Interviewer: The target is a carrier domain-containing protein from Candidatus Uhrbacteria, and the design is an 89-residue minibinder.

Target sequence: MVTRQKLVVELIELICTTLHLEDDKDFKIIETTGLFTDIGIDSLDEADLAMAIEERFGISVRTDEIPKASETTVSNLVDLVMAKLATKTS

Starting binder: SDKEIKKYQQAVYEELKPVFEEAAKIFKERGLKSKKLQRIAILLRLKVKALKELAEDPEVTEKSVKKFRRYMLQALDYKKMFERELAKQ

Structure prediction before any mutation:
Amino acid sequence: MVTRQKLVVELIELICTTLHLEDDKDFKIIETTGLFTDIGIDSLDEADLAMAIEERFGISVRTDEIPKASETTVSNLVDLVMAKLATKTS
Amino acid sequence: SDKEIKKYQQAVYEELKPVFEEAAKIFKERGLKSKKLQRIAILLRLKVKALKELAEDPEVTEKSVKKFRRYMLQALDYKKMFERELAKQ
């Protein structure tokens, strides 16, 4: 069973590599980082992240399952992936 | 300069356009047997389309330059993924 803390680390890494954020700004992505307000993802980025998540974790994520509220954070995405992993591994 | 940035962006789009066109040609002639290949091809097409639109937009801001770079790198990622997955077919 994946711990939430391990998943946080893995998902932050995945976001950085998928969106090529390593060298754009001197900022750190943490659980409270806003997907829309801080990172500035758009609908194409959502599709990229969904693809990357499915590839990394072997789960099915539709783009419309990614929370769309402007306040959505990395933490909300972690919770989605945790829920999907819990149903997959059983 | 802004002019040099737009020239560069147009050149990148012109280089990536045939990459997508080759993937589309392969799909048409041989088919794409897996849902994964089909999804990669779709994402590649969308990125190249977005790159074209950004390159043609006369606006040059820090945000637009960063977005262009992000989409360019993602298109290259999908090109590599497509080639790797196609080799399995």

What does the site look like?

Designer: It is largely helical and acidic. The target's Asp42, Asp45, Asp48, Glu54 and Glu55 accompany the hydrophobic Leu44 and Met51, while His20 and Asp23 lie in a loop. The binder meets them with helices 2 and 3. All structures and binding effects here are computed, not measured in a laboratory.

Interviewer: What happens to binding with the binder mutation Y78F?

Designer: It likely stays put. Phenylalanine on helix 3 still rests against target Asp48 but lacks tyrosine's hydrogen bond to it, suggesting that bond is dispensable. The starting design remains the current lead.

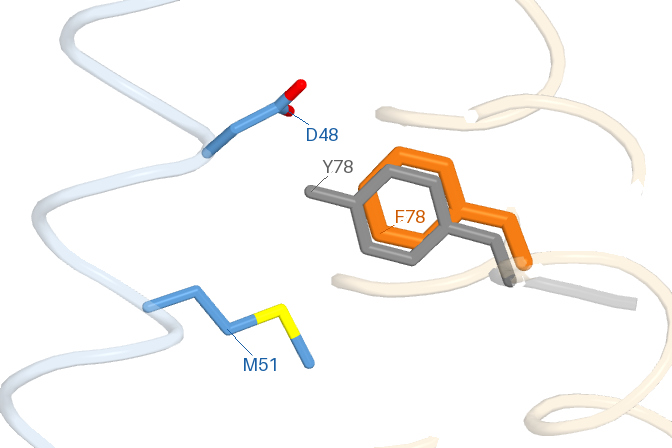
Y78F near target Asp48 and Met51, with the old side chain gray, the new one orange and target residues blue. These views use one predicted model apiece and draw its polar contacts as dashes; the description keeps to bonds found in a majority of the models.

Interviewer: Is K47H harmful or helpful to the complex?

Designer: Very helpful, by prediction. On helix 2, lysine's salt bridge to target Asp48 becomes a hydrogen bond, and histidine also lies against target Leu44. Its compact ring may suit this boundary between polar and greasy surfaces. Binder Lys66 also gains a salt bridge to target Asp24. This candidate becomes the current lead.

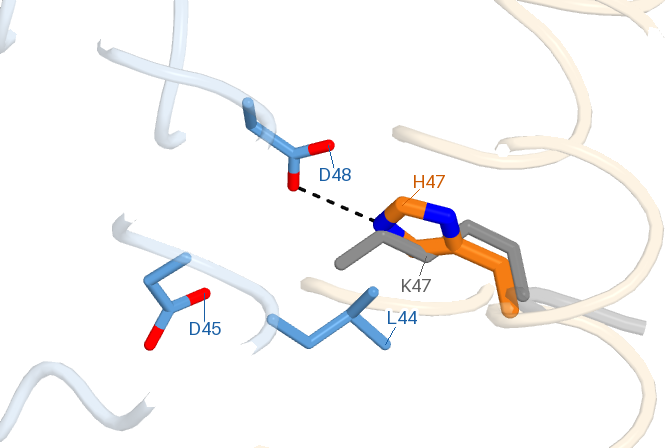
K47H near target Leu44, Asp45 and Asp48.

Interviewer: Does K67H+L73Y+Q74R lose affinity?

Designer: Yes, predicted affinity falls. On helix 3, position 67 loses its salt bridge to target Asp42, while Tyr73 keeps contact with target His20. Arg74 trades hydrogen bonds to the target's Thr18 backbone and Asp48 for a salt bridge with that aspartate. No single mutation can be blamed.

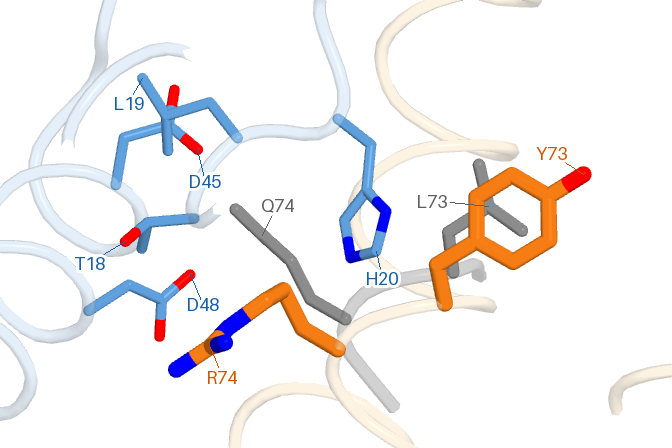
Q74R and L73Y near target Thr18, His20 and Asp48.

Interviewer: How would you sort R39K: stronger binder, weaker binder or no change?

Designer: No change is expected. Either side chain reaches from helix 2 to touch target Met51 and pair with target Glu54. The current lead keeps arginine.

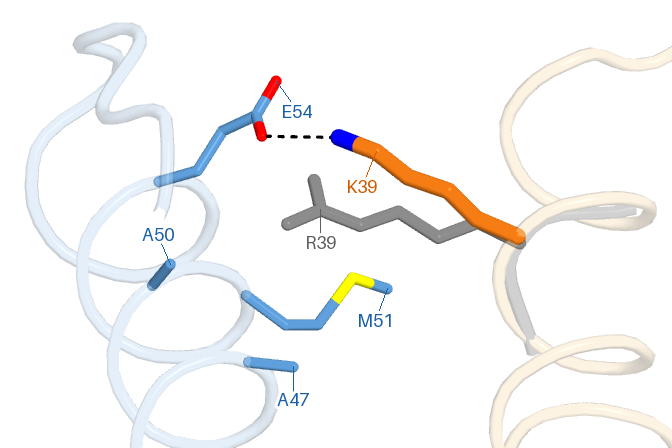
R39K near target Met51 and Glu54.

Interviewer: Does S1G+R39E+L54Y reduce affinity?

Designer: No, modelled affinity stays about level, so the current lead stands. Binder positions 1 and 54 make no lasting target contact. Glu39 replaces the salt bridge to target Glu54 with a nearby like charge. Binder Lys67 meanwhile gains bonds to the target's Gly40 backbone and Asp45, which might compensate.

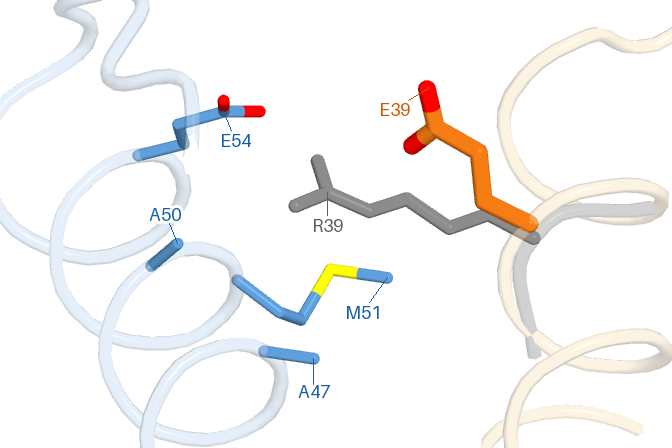
R39E near target Met51 and Glu54.

Interviewer: What happens to binding with K66P+L73N+D77W?

Designer: It likely drops sharply. Pro66 loses the salt bridge to target Asp24, and proline can distort a helix. Asn73 still touches target His20, but Trp77 gives up a hydrogen bond to that histidine and only grazes target Met51. Binder Gln74 also switches its hydrogen bonding to target His20. Any of these could contribute.

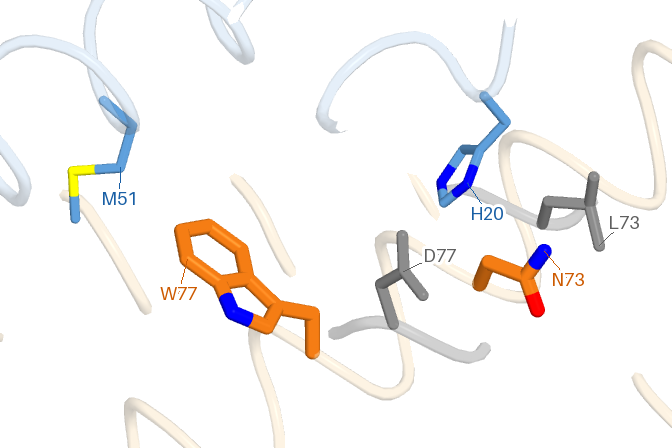
D77W and L73N near target His20 and Met51.

Interviewer: Is K67E helpful or harmful?

Designer: Very harmful, the prediction says. Binder Lys67 pairs with target Asp42, and glutamate would put a negative charge beside that acid. Repulsion is plausible, but this candidate cannot be placed reliably on the target, so its contacts are unknown.

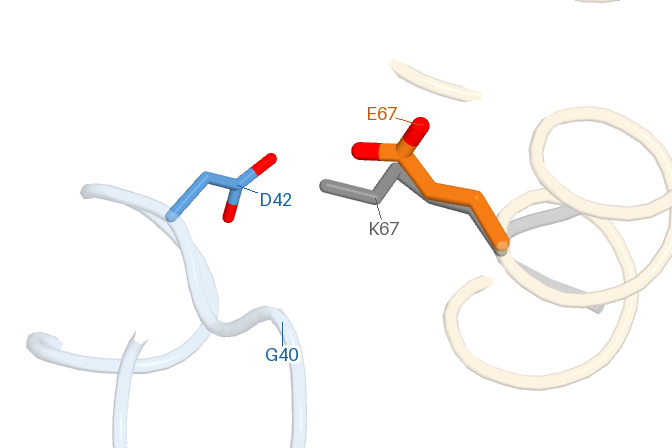
K67E overlaid on the earlier design's pose, near target Gly40 and Asp42.

Interviewer: Does the H47Y candidate lose affinity?

Designer: Yes, it is predicted to. Tyrosine still leans on target Leu44, but hydrogen-bonds to that residue's backbone instead of target Asp48. Binder Arg70 also loses its packing against target Leu19. The larger ring may fit less well, and histidine stays.

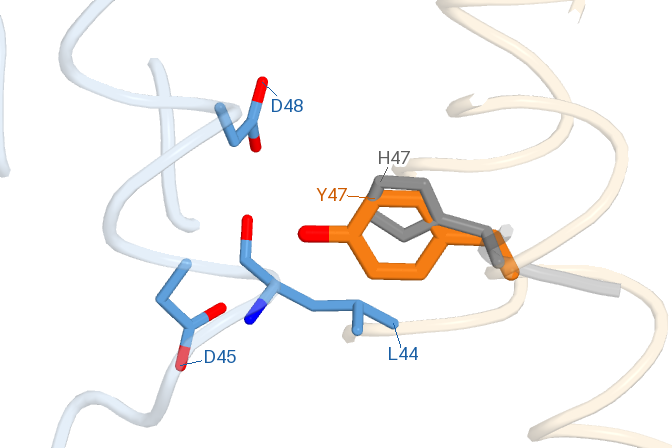
H47Y near target Leu44, Asp45 and Asp48.

Interviewer: Is A50W+R70F+Q74I stronger, weaker or unchanged?

Designer: Far weaker, as computed, with no dependable binding arrangement. In the current lead, Ala50 skims target Leu44, Arg70 pairs with target Asp45, and Gln74 hydrogen-bonds to target Thr18 and Asp48. Hydrophobic side chains at 70 and 74 cannot supply those polar bonds, though tryptophan's bulk could also matter.

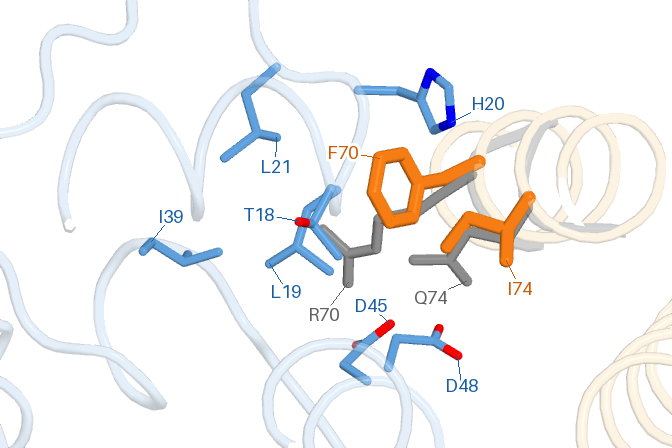
R70F and Q74I overlaid on the earlier pose, near target Thr18, Leu19, Asp45 and Asp48.

Interviewer: Does L46F+R70Q+Y78D reduce affinity?

Designer: Yes, predicted affinity falls steeply, and the new contacts are uncertain. The mutations enlarge a side chain touching target Leu44, remove the charge paired with target Asp45, and put an acid where tyrosine meets target Asp48. Poorer charge matching is one possible cause.

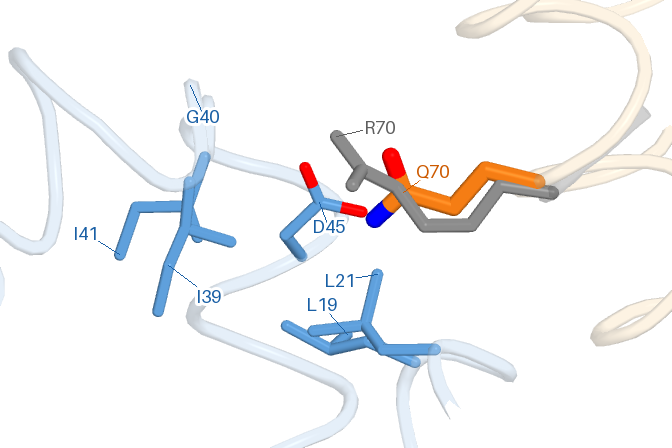
R70Q overlaid on the earlier pose, near target Leu19 and Asp45.

Interviewer: What happens to binding with F20Y+Q74R+R84E?

Designer: It likely goes up. Arg74 exchanges glutamine's hydrogen bonds for packing and a salt bridge with target Asp48. Binder Arg70 adds a hydrogen bond to the target's Leu19 backbone and contact with target His20. Binder positions 20, on helix 1, and 84, on helix 3, have no lasting target contact.

Arginine suits this acidic patch, but Q74R also appears in an earlier candidate predicted to be weaker, so it cannot take sole credit. All three mutations join K47H in the current lead.

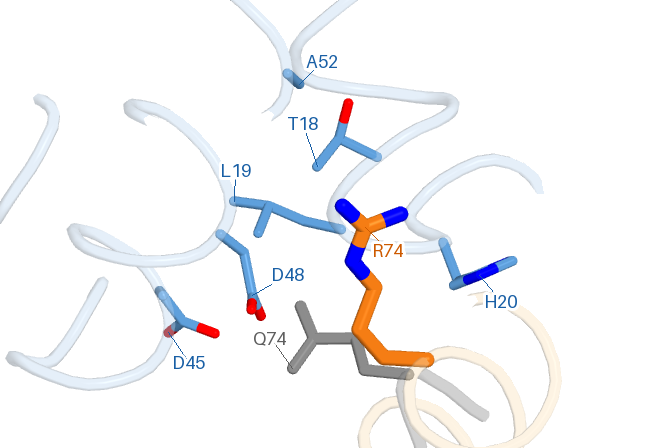
Q74R near target Thr18, His20, Asp45 and Asp48.

Interviewer: Is Q10E harmful or helpful?

Designer: Neither; it is predicted to be roughly neutral. This helix 1 position does not steadily engage the target with either residue, which may be why an acid is tolerated. The current lead keeps glutamine.

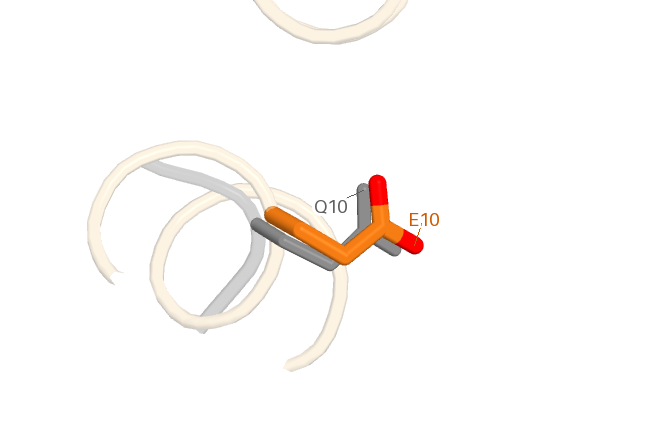
Q10E, with no target residue close enough to draw.

Interviewer: Does L46A+A50W+D77S lose affinity?

Designer: Yes, a large loss is expected. On helix 2, Ala46 retains little of leucine's contact with target Leu44, and Trp50, despite its size, still only brushes that residue. Ser77 loses the hydrogen bond to target His20, and binder Arg70 loses its bond to the target's Leu19 backbone. Both packing and polar losses may count.

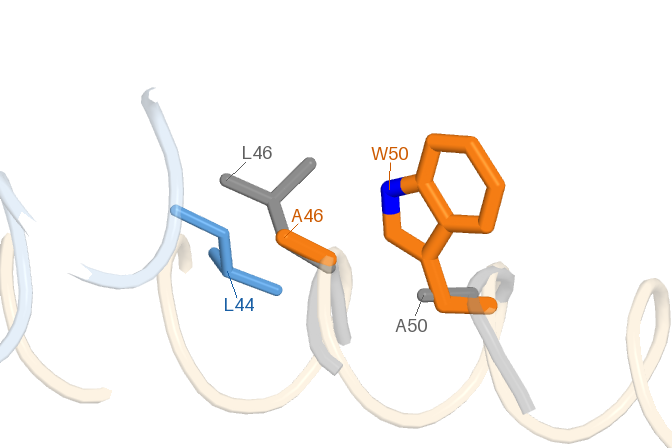
L46A and A50W near target Leu44.

Interviewer: Where does H47N+R69F+Y78L belong: stronger, weaker or unchanged?

Designer: Much weaker, by prediction. Asn47 keeps histidine's kinds of contact with target Leu44 and Asp48. Phe69, on helix 3, loses the salt bridge to target Asp23, and Leu78 has only glancing contact with target Asp48 and Met51. Since Y78F is tolerated, the ring may matter more than its hydroxyl, but these effects cannot be separated.

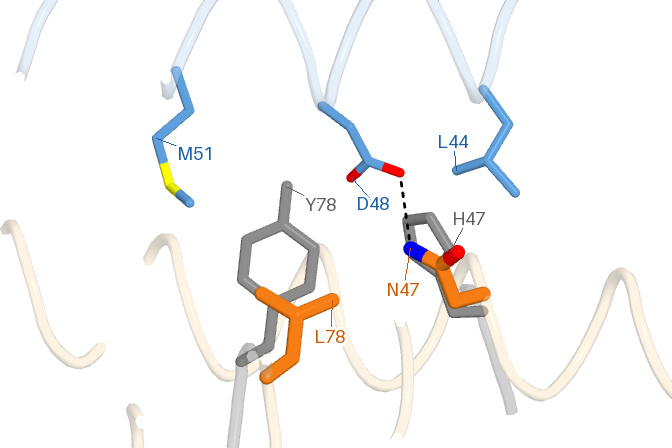
H47N and Y78L near target Leu44, Asp48 and Met51.

Interviewer: Does H47S+K66R+K67L reduce affinity?

Designer: Yes, computed affinity drops greatly, and no trustworthy bound structure emerges. Ser47 removes the ring beside target Leu44, Leu67 cannot pair with target Asp42, and Arg66 preserves a charge that now only skims target Asp24. Losing histidine is a plausible contributor.

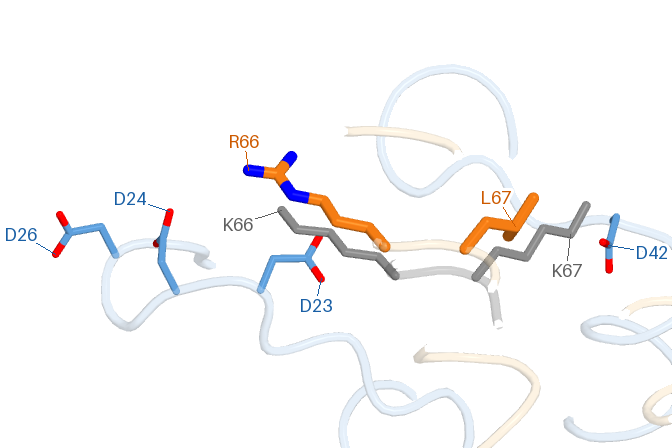
K66R and K67L overlaid on the earlier pose, near target Asp24 and Asp42.

Interviewer: What happens to binding with R39W+L46Y+R70L?

Designer: It likely falls a long way, and the binder's placement is uncertain. The arginines paired with target Glu54 and Asp45 disappear, and a larger residue replaces the leucine against target Leu44. Each candidate replacing binder Arg70 fares much worse, though always alongside other mutations.

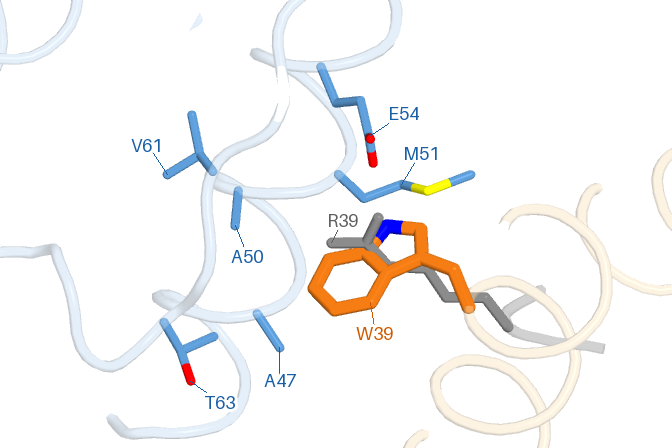
R39W overlaid on the earlier pose, near target Met51 and Glu54.

Interviewer: Is K67Q helpful or harmful?

Designer: Neither, as modelled, so lysine stays. Glutamine gives up the salt bridge and hardly reaches target Asp42. This suggests that K67E suffers more from adding a negative charge than from losing the pairing, although the two are compared with different leads.

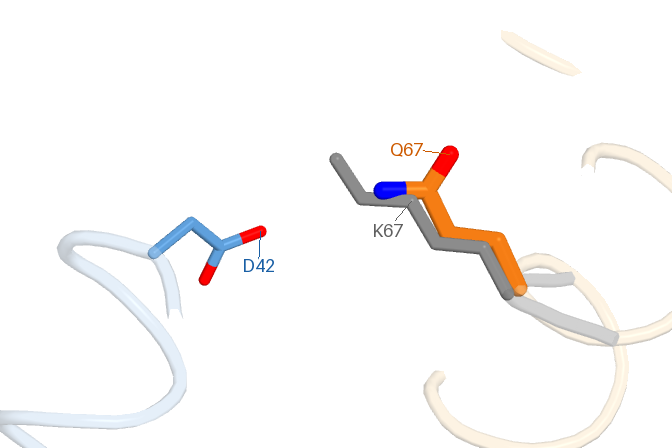
K67Q near target Asp42.

Interviewer: Which design comes out best overall?

Designer: The one carrying F20Y+K47H+Q74R+R84E. It is predicted to bind far better than the start, with a confidently modelled interface.

Final binder: SDKEIKKYQQAVYEELKPVYEEAAKIFKERGLKSKKLQRIAILLRLHVKALKELAEDPEVTEKSVKKFRRYMLRALDYKKMFEEELAKQ

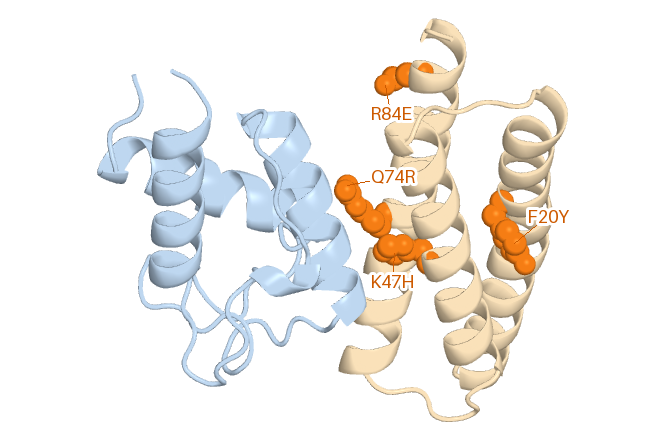
The final complex, with the target pale blue, the binder pale orange and side chains that differ from the start as orange spheres.

Interviewer: What does this target want from a binder?

Designer: The predictions favor positive and polar groups along its acidic patch: binder Arg70 at target Asp45, and binder His47 and Arg74 at target Asp48. Histidine at 47 has the clearest support, outperforming both lysine and tyrosine. Binder Arg69 and Asp77 hold the target's Asp23 and His20, though their individual worth is unresolved.

The favored design also covers target Leu44 with binder Leu46 and Tyr71, and target Met51 with binder Ile40, Leu43 and Met81. Binder position 78 accepts tyrosine or phenylalanine, 39 accepts lysine, and 67 accepts glutamine. The predictions argue against an acid at 67, and against combinations that remove Arg70, shrink Leu46 or strip away several polar contacts at once.